Student: The target is an adhesin-like protein from Methanobrevibacter, possibly one domain of it. Target sequence: MKYMDGSNFTAQTLDSQGKALANQTVSFNVNGVFYHRITNEDGIASLRIRLMAGEYIITSYWNNFQTGNTIKISP
The starting binder is a nanobody, numbered straight along its chain. Starting sequence: QVQLQESGGGLVQAGGSLRLSCAASGRTDSILAMGWFRQAPGKEREFVAAILWHAPYTKYVDSVKGRFTISRDNSKNTVYLEMNSLKPEDTAVYYCGASVRREMRLGRQGDYDYWGQGTQVTVSS

This is the structural model for those sequences.
């Protein structure tokens, strides 16, 4: 799974051979709020949200995998 | 469109164990999270535990951490609450909730869309 900048976050789900998995539920945790998104045919789930200023840990959950990033949104 | 049925409640002595089950039926493919809440007499319903439906993430209220385990079996559309080291203060009606919301907090009662009728758990001294 890959992190993207600012207010647009993506995650890609792949099988063990690196092929994209469509119709997978990815859950993005943004400071305790879960956003659930479904992967497209390229295996990509996208979250576009506007975040108020502050520091955030954004974690993506799918199956037994997770990834996290700390971001800071300036005033 | 989602129906939930709890089972496994009963009377148990302090220190004992119970395993609650909550079976979902109907449009279960829409479920994104499930949780357990409880309501003691004269009190508001409170969060106990929740689990994401498509990942192994769990959340617990502090008073049950280390004693209760939430789990799920997606092939049976069922969530479980294994309760160990039970105390009289765990006495309550336990409700299963399901969320189909694309945006939600796991511990927030108002973010759950479907509820079971509840199962009574009574822990005696």
């Amino acid at each position: 799974m890959k992190y993207m900048d600012g207010s647009n976050f993506t995650a890609q789900t792949l099988d063990s051979q690196g092929k994209a998995l469509a119709n997978q539920t990815v859950s993005f945790n943004v400071n305790g709020v879960f956003y659930h998104r479904i992967t497209n045919e390229d295996g990509i789930a996208s979250l576009r949200i506007r975040l108020m200023a502050g520091e955030y840990i954004i974690t993506s959950y799918w199956n037994n995998f997770q990834t996290g990033n700390t971001i800071k949104i300036s005033p | 469109q989602v129906q939930l049925q709890e089972s496994g409640g009963g009377l148990v002595q302090a220190g004992g164990s119970l395993r609650l089950s909550c079976a979902a039926s109907g449009r279960t493919d829409s479920i994104l999270a499930m949780g357990w809440f409880r309501q003691a007499p004269g009190k508001e319903r409170e969060f106990v535990a929740a689990i994401l439906w498509h990942a192994p993430y769990t959340k617990y209220v502090d008073s049950v951490k280390g004693r209760f385990t939430i789990s799920r079996d997606n092939s049976k559309n069922t969530v479980y609450l294994e309760m160990n080291s039970l105390k009289p203060e765990d006495t309550a009606v336990y409700y299963c909730g399901a969320s189909v919301r694309r945006e939600m907090r796991l511990g927030r009662q108002g973010d759950y869309d479907y509820w079971g009728q509840g199962t009574q758990v009574t822990v005696s001294s």
Every structure and outcome here is computed, not measured: each effect is read from a structure prediction model's view of the interface, and no experiment has confirmed any of them.

Student: Take Ala55Met, in CDR2. Is binding to the target preserved in this variant?

Tutor: No, it's predicted to be reduced, so the baseline remains the starting design. There, the binder's Ala55 packs against target Tyr61 and Trp62. With methionine, the model no longer places residue 55 confidently against the target. A likely reason is size: methionine is much longer than alanine, and the space beside those two aromatic residues may not accommodate it.

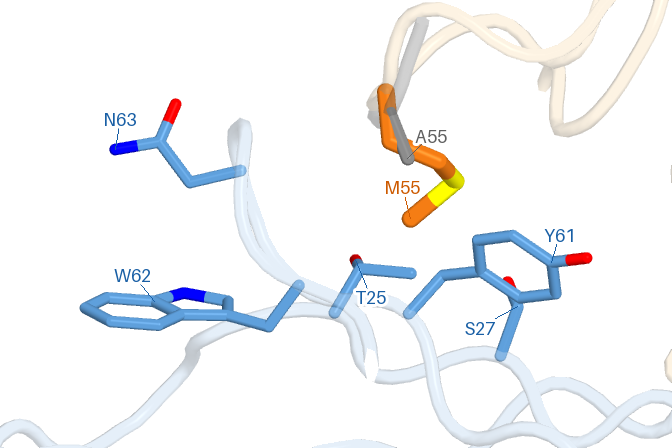
Ala55Met, with the old side chain in gray, the new one in orange and target residues Thr25, Ser27, Tyr61, Trp62 and Asn63 in blue. Here and below, any dashes link polar atoms that lie close in one sampled model; the discussion ignores those that don't recur across predictions.

Student: Assume Leu32Ile were introduced in CDR1. Is binding to the target predicted to drop?

Tutor: Yes, predicted to drop, and the baseline is unchanged. The contact itself survives: leucine packs against target His36, and so does isoleucine. The two side chains are equally greasy and equal in size but branch at different points, so the loss may be a matter of shape. The listed contacts don't show it directly.

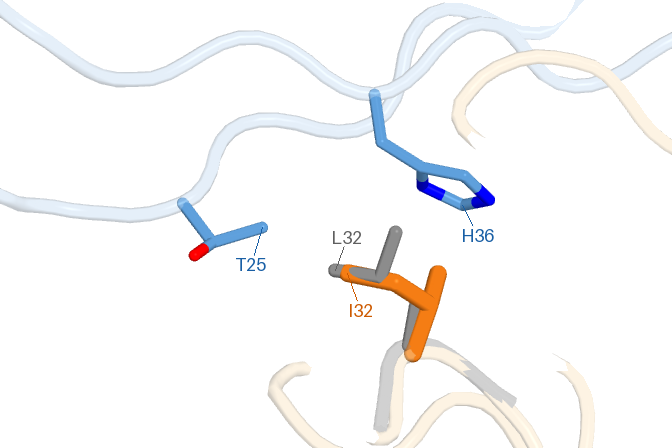
Leu32Ile beside target residues Thr25 and His36.

Student: Now Leu52Phe, in CDR2. If that were the only difference from the baseline, would binding remain the same?

Tutor: No, it would decrease by a large margin, according to the prediction. The baseline keeps Leu52, which packs against target Phe34 and Tyr61. Phenylalanine is also hydrophobic, yet the model finds no dependable position for it at the interface. Hydrophobicity alone therefore seems insufficient here; the bulkier, rigid ring probably doesn't suit a spot that takes leucine.

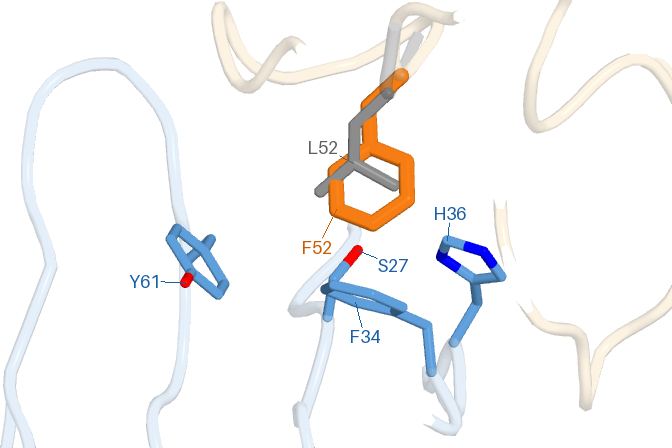
Leu52Phe near target residues Ser27, Phe34, His36 and Tyr61.

Student: The next variant has two substitutions, Leu52Arg in CDR2 and Leu106Ala in CDR3. Does it bind the target less or more avidly than the baseline?

Tutor: Far less avidly, by prediction, so neither substitution is kept. In the baseline, Leu52 packs against target Phe34 and Tyr61, and Leu106 also packs against Phe34. Neither replacement is placed with confidence. Arginine brings charge to a greasy contact, while alanine gives up most of leucine's bulk. Either could hurt, but the pair was tested together, so the loss can't be divided between them.

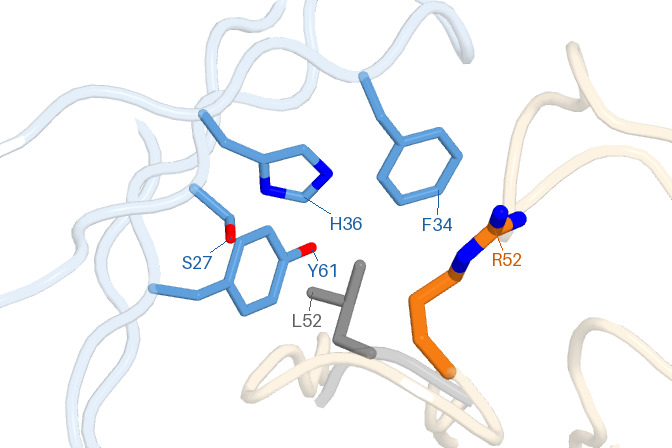
Leu52Arg near target residues Ser27, Phe34, His36 and Tyr61.

Student: Consider another pair, both in CDR2: Leu52Tyr with Ala55Gly. Where does this variant stand relative to the baseline in terms of binding the target?

Tutor: Far behind it, in the model's estimate, and the baseline stands. Leu52 loses its packing on target Phe34 and Tyr61, and Ala55 loses its packing on Tyr61 and Trp62; neither new residue has a reliable placement. Tyrosine is large and carries a polar hydroxyl, whereas glycine has no side chain to pack with. Both changes are plausible contributors, and this variant doesn't separate them.

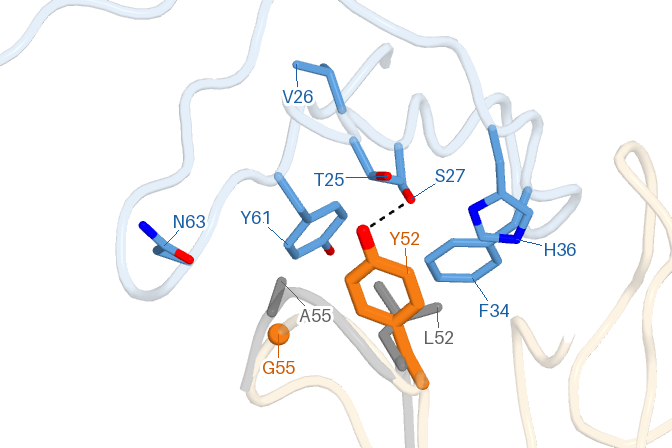
Leu52Tyr and Ala55Gly near target residues Thr25, Val26, Ser27, Phe34, His36, Tyr61 and Asn63.

Student: What about Leu32Ile in CDR1 together with Arg105Pro in CDR3? Is that variant a weaker or stronger partner for the target?

Tutor: Much weaker, it appears from the prediction, and the baseline holds. Arg105 normally packs against target Gly32 and Val33, and Leu32 against His36. In this variant neither position is modelled confidently. Leu32Ile alone was already predicted to cost binding, but less than this. The extra loss suggests that Arg105Pro adds harm, perhaps because proline is shorter and stiffens the backbone.

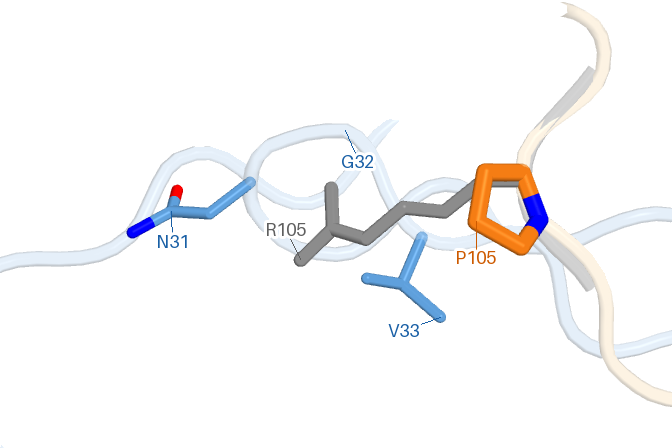
Arg105Pro beside target residues Asn31, Gly32 and Val33.

Student: Arg102Glu, in CDR3, reverses a charge. Is binding to the target preserved?

Tutor: Yes, essentially preserved, as predicted, though with no gain that would replace the baseline. Arg102 makes a hydrogen bond from its backbone to the backbone of target His36, and its positive side chain lies near target Arg37, which has the same charge. Glutamate keeps the backbone bond and removes that clash of charges. Since the outcome barely moves, the repulsion was probably costing little.

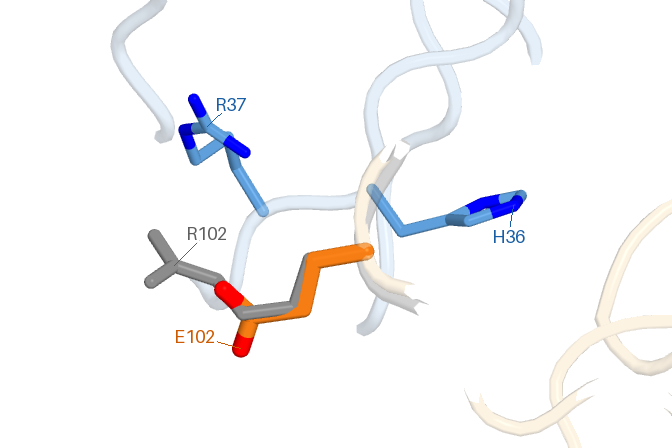
Arg102Glu beside target residues His36 and Arg37.

Student: Assume Glu103Ala were introduced, also in CDR3. Is binding predicted to drop?

Tutor: No, predicted to stay level, and the baseline keeps its glutamate. Glu103 packs against target Tyr35 and forms a salt bridge with target Arg37. Alanine can't form the salt bridge, but it still packs against Tyr35. The inference is that this salt bridge adds little in the model.

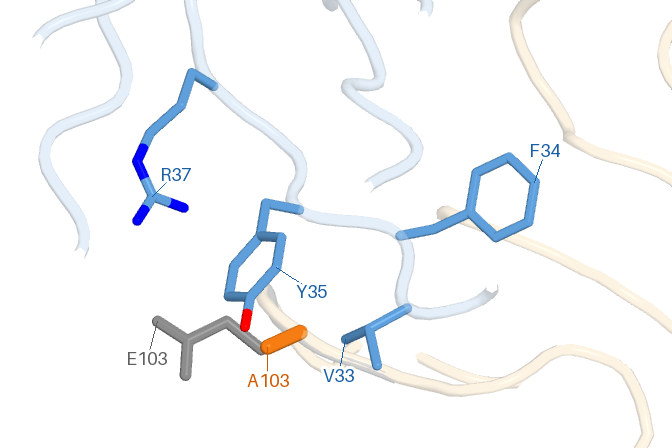
Glu103Ala near target residues Val33, Phe34, Tyr35 and Arg37.

Student: If Leu106Trp in CDR3 were the only difference from the baseline, would binding remain the same?

Tutor: No, it would decrease greatly, the model predicts, so Leu106 stays. Leucine packs against target Phe34; tryptophan has no confident placement there. An aromatic pairing with Phe34 might sound attractive, but tryptophan is far larger than leucine, and the site probably lacks room for it.

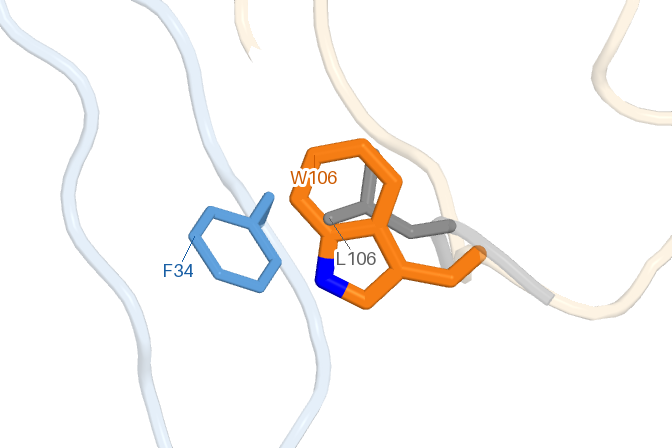
Leu106Trp beside target residue Phe34.

Student: Next come Leu32Pro in CDR1 and Tyr57Asn in CDR2, together. Does the variant bind less or more avidly?

Tutor: Less avidly, by prediction, and the baseline carries on without either change. Leu32's packing on target His36 and Tyr57's packing on target Phe34 and Tyr61 both disappear from the confident contacts. Asparagine is smaller and more polar than tyrosine and has no ring to set against those aromatic residues. Proline changes both shape and backbone freedom. Which of the two matters more remains open.

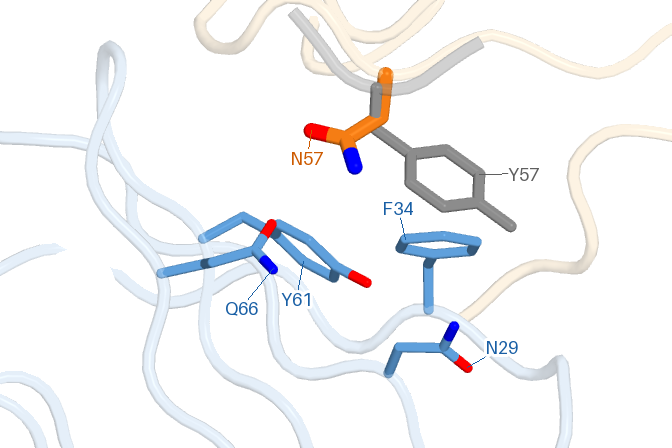
Tyr57Asn near target residues Asn29, Phe34, Tyr61 and Gln66.

Student: Then there's Leu32Ile in CDR1 with Leu52Gln in CDR2. Where does that variant stand relative to the baseline?

Tutor: Far behind, as modelled, and the baseline is retained. Residue 32 loses its confident contact with target His36, and residue 52 loses its contacts with target Phe34 and Tyr61. Leu32Ile alone was predicted to be less damaging than this pair, so Leu52Gln probably adds to the loss. Glutamine is close to leucine in size but polar, a poor match for a greasy contact.

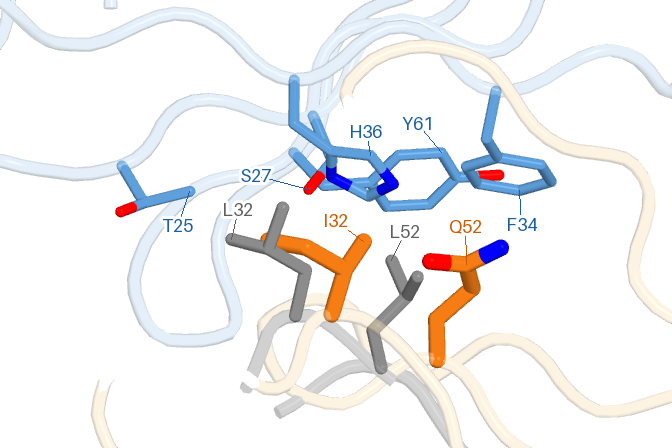
Leu52Gln and Leu32Ile near target residues Thr25, Ser27, Phe34, His36 and Tyr61.

Student: Suppose Arg102Glu returns, now joined by Gln109Leu, both in CDR3. Is this variant a weaker or stronger partner?

Tutor: Apparently neither; the prediction is about level with the baseline, which doesn't change. Glu102 again keeps the backbone hydrogen bond to target His36, just as it does alone. Residue 109 has no steady contact with the target as glutamine or as leucine, which fits its having little influence on binding.

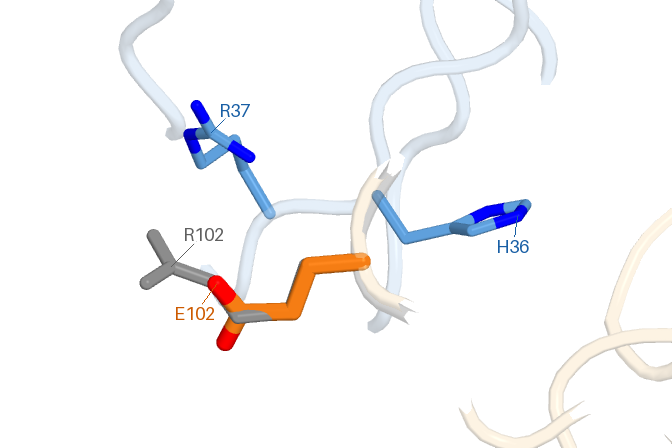
Arg102Glu beside target residues His36 and Arg37.

Student: Tyr57Phe in CDR2 removes just a hydroxyl. Is binding to the target preserved?

Tutor: Yes, it's predicted to be essentially preserved, with the baseline still in place. Phenylalanine packs against target Phe34 and Tyr61 as tyrosine does. The ring therefore seems to be the useful part of this side chain, and the hydroxyl appears dispensable.

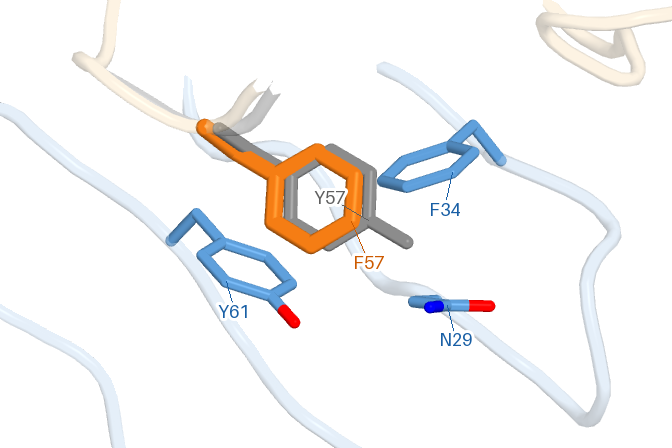
Tyr57Phe near target residues Asn29, Phe34 and Tyr61.

Student: Assume Glu103Asp were introduced in CDR3. Is binding predicted to drop?

Tutor: No, the forecast is that it stays level, so the baseline isn't updated. Aspartate is one carbon shorter but has the same negative charge, and it retains both the packing on target Tyr35 and the salt bridge with target Arg37. Taken with Glu103Ala, this points to a tolerant position.

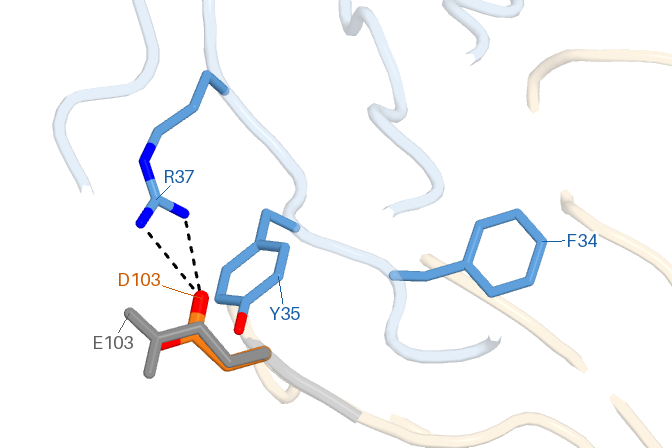
Glu103Asp near target residues Phe34, Tyr35 and Arg37.

Student: If Ala55Ser in CDR2 were the only difference, would binding remain the same?

Tutor: Yes, it would remain about the same, by prediction, and alanine stays in the baseline. Serine still packs against target Tyr61, though the contact with target Trp62 is no longer listed. Serine is only slightly larger than alanine, which may be why it's tolerated where methionine isn't.

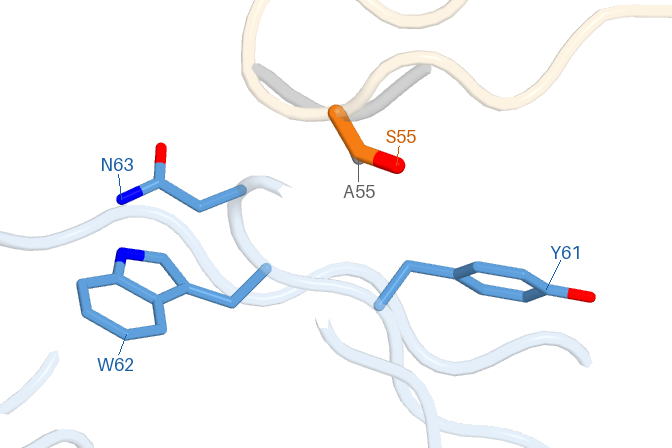
Ala55Ser near target residues Tyr61, Trp62 and Asn63.

Student: Now two phenylalanines at once: Leu32Phe in CDR1 and Arg102Phe in CDR3. Does the variant bind less or more avidly than the baseline?

Tutor: More avidly, the model predicts, so both substitutions are carried forward into a new baseline. Phe32 keeps the packing on target His36 and adds packing on target Thr25, plausibly because its ring is larger than leucine's side chain. Phe102 keeps the backbone hydrogen bond to His36 and takes away the positive charge near target Arg37. Removing that charge with glutamate made little difference, so charge relief alone is a weak explanation. The gain belongs to the pair, as neither phenylalanine was tested alone.

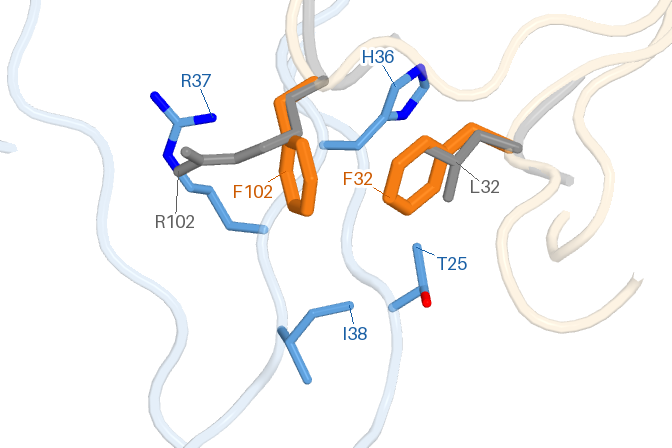
Arg102Phe and Leu32Phe near target residues Thr25, His36, Arg37 and Ile38.

Student: On that new baseline, take Pro56Ala in CDR2. Where does it stand?

Tutor: Ahead of the baseline, in the prediction, so Ala56 is kept too. Pro56 packs against target Asn64. Ala56 still does, and its backbone also gains a hydrogen bond to the backbone of target Asn63. Proline's ring constrains the backbone and alanine's side chain doesn't, which may be what allows the added bond.

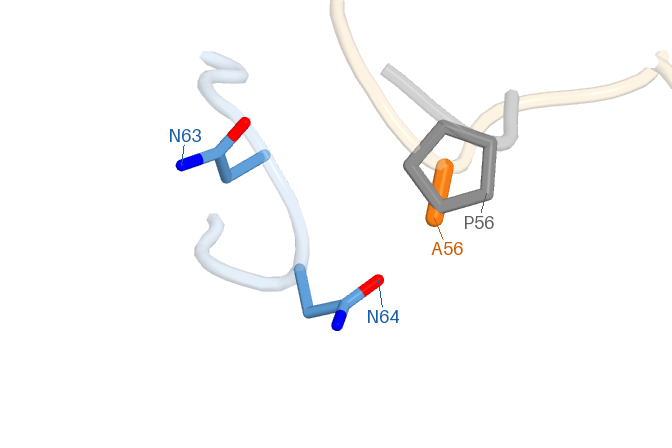
Pro56Ala beside target residues Asn63 and Asn64.

Student: Which design is the overall best, then?

Tutor: The one just reached, carrying Leu32Phe, Arg102Phe and Pro56Ala. It is predicted to be far better than the starting design, though the model is only moderately confident in its interface. Final sequence: QVQLQESGGGLVQAGGSLRLSCAASGRTDSIFAMGWFRQAPGKEREFVAAILWHAAYTKYVDSVKGRFTISRDNSKNTVYLEMNSLKPEDTAVYYCGASVRFEMRLGRQGDYDYWGQGTQVTVSS

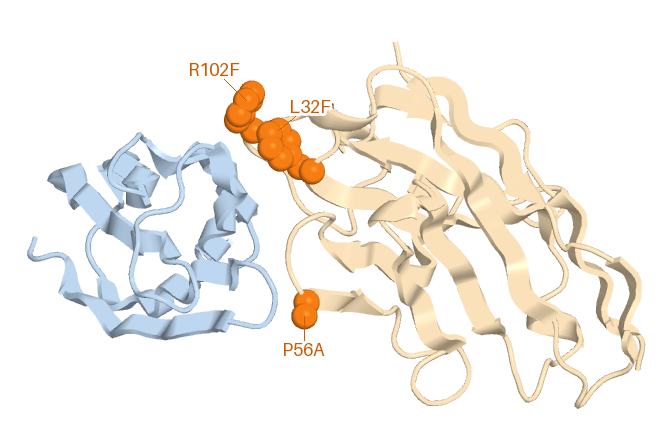
The whole final complex, with the target in pale blue, the binder in pale orange and the side chains that differ from the start as orange spheres.

Student: What does this target want from a binder?

Tutor: The predictions favor a closely fitted, mostly greasy surface against target Phe34 and Tyr61. Leucine is the best choice seen at position 52: phenylalanine alone is strongly disfavored, and the variants with arginine, tyrosine or glutamine also fall far behind, although each carried a second change. Leucine also suits position 106, where tryptophan is clearly too much; alanine there was tried only alongside Leu52Arg, so its own effect is unknown. Position 57 needs an aromatic ring, with or without the hydroxyl, while asparagine is doubtful because it was tested only with Leu32Pro.

Position 55 should stay small: alanine or serine, but not methionine. Position 56 favors alanine over proline, at least in the final context. At position 32, isoleucine is disfavored and phenylalanine looks promising, but only in company with Phe102. Position 102 contributes a backbone hydrogen bond to target His36 that survives every side chain tried, so its side chain is open to change. Position 103 is similarly forgiving, and its salt bridge with target Arg37 seems optional. Proline at position 105 is best avoided, with some doubt, since it was tested only with Leu32Ile.

His54 and Met104 also make backbone hydrogen bonds, to target Asn63 and Phe34 respectively. Neither was varied, so keeping them is a sensible caution, not a tested lesson.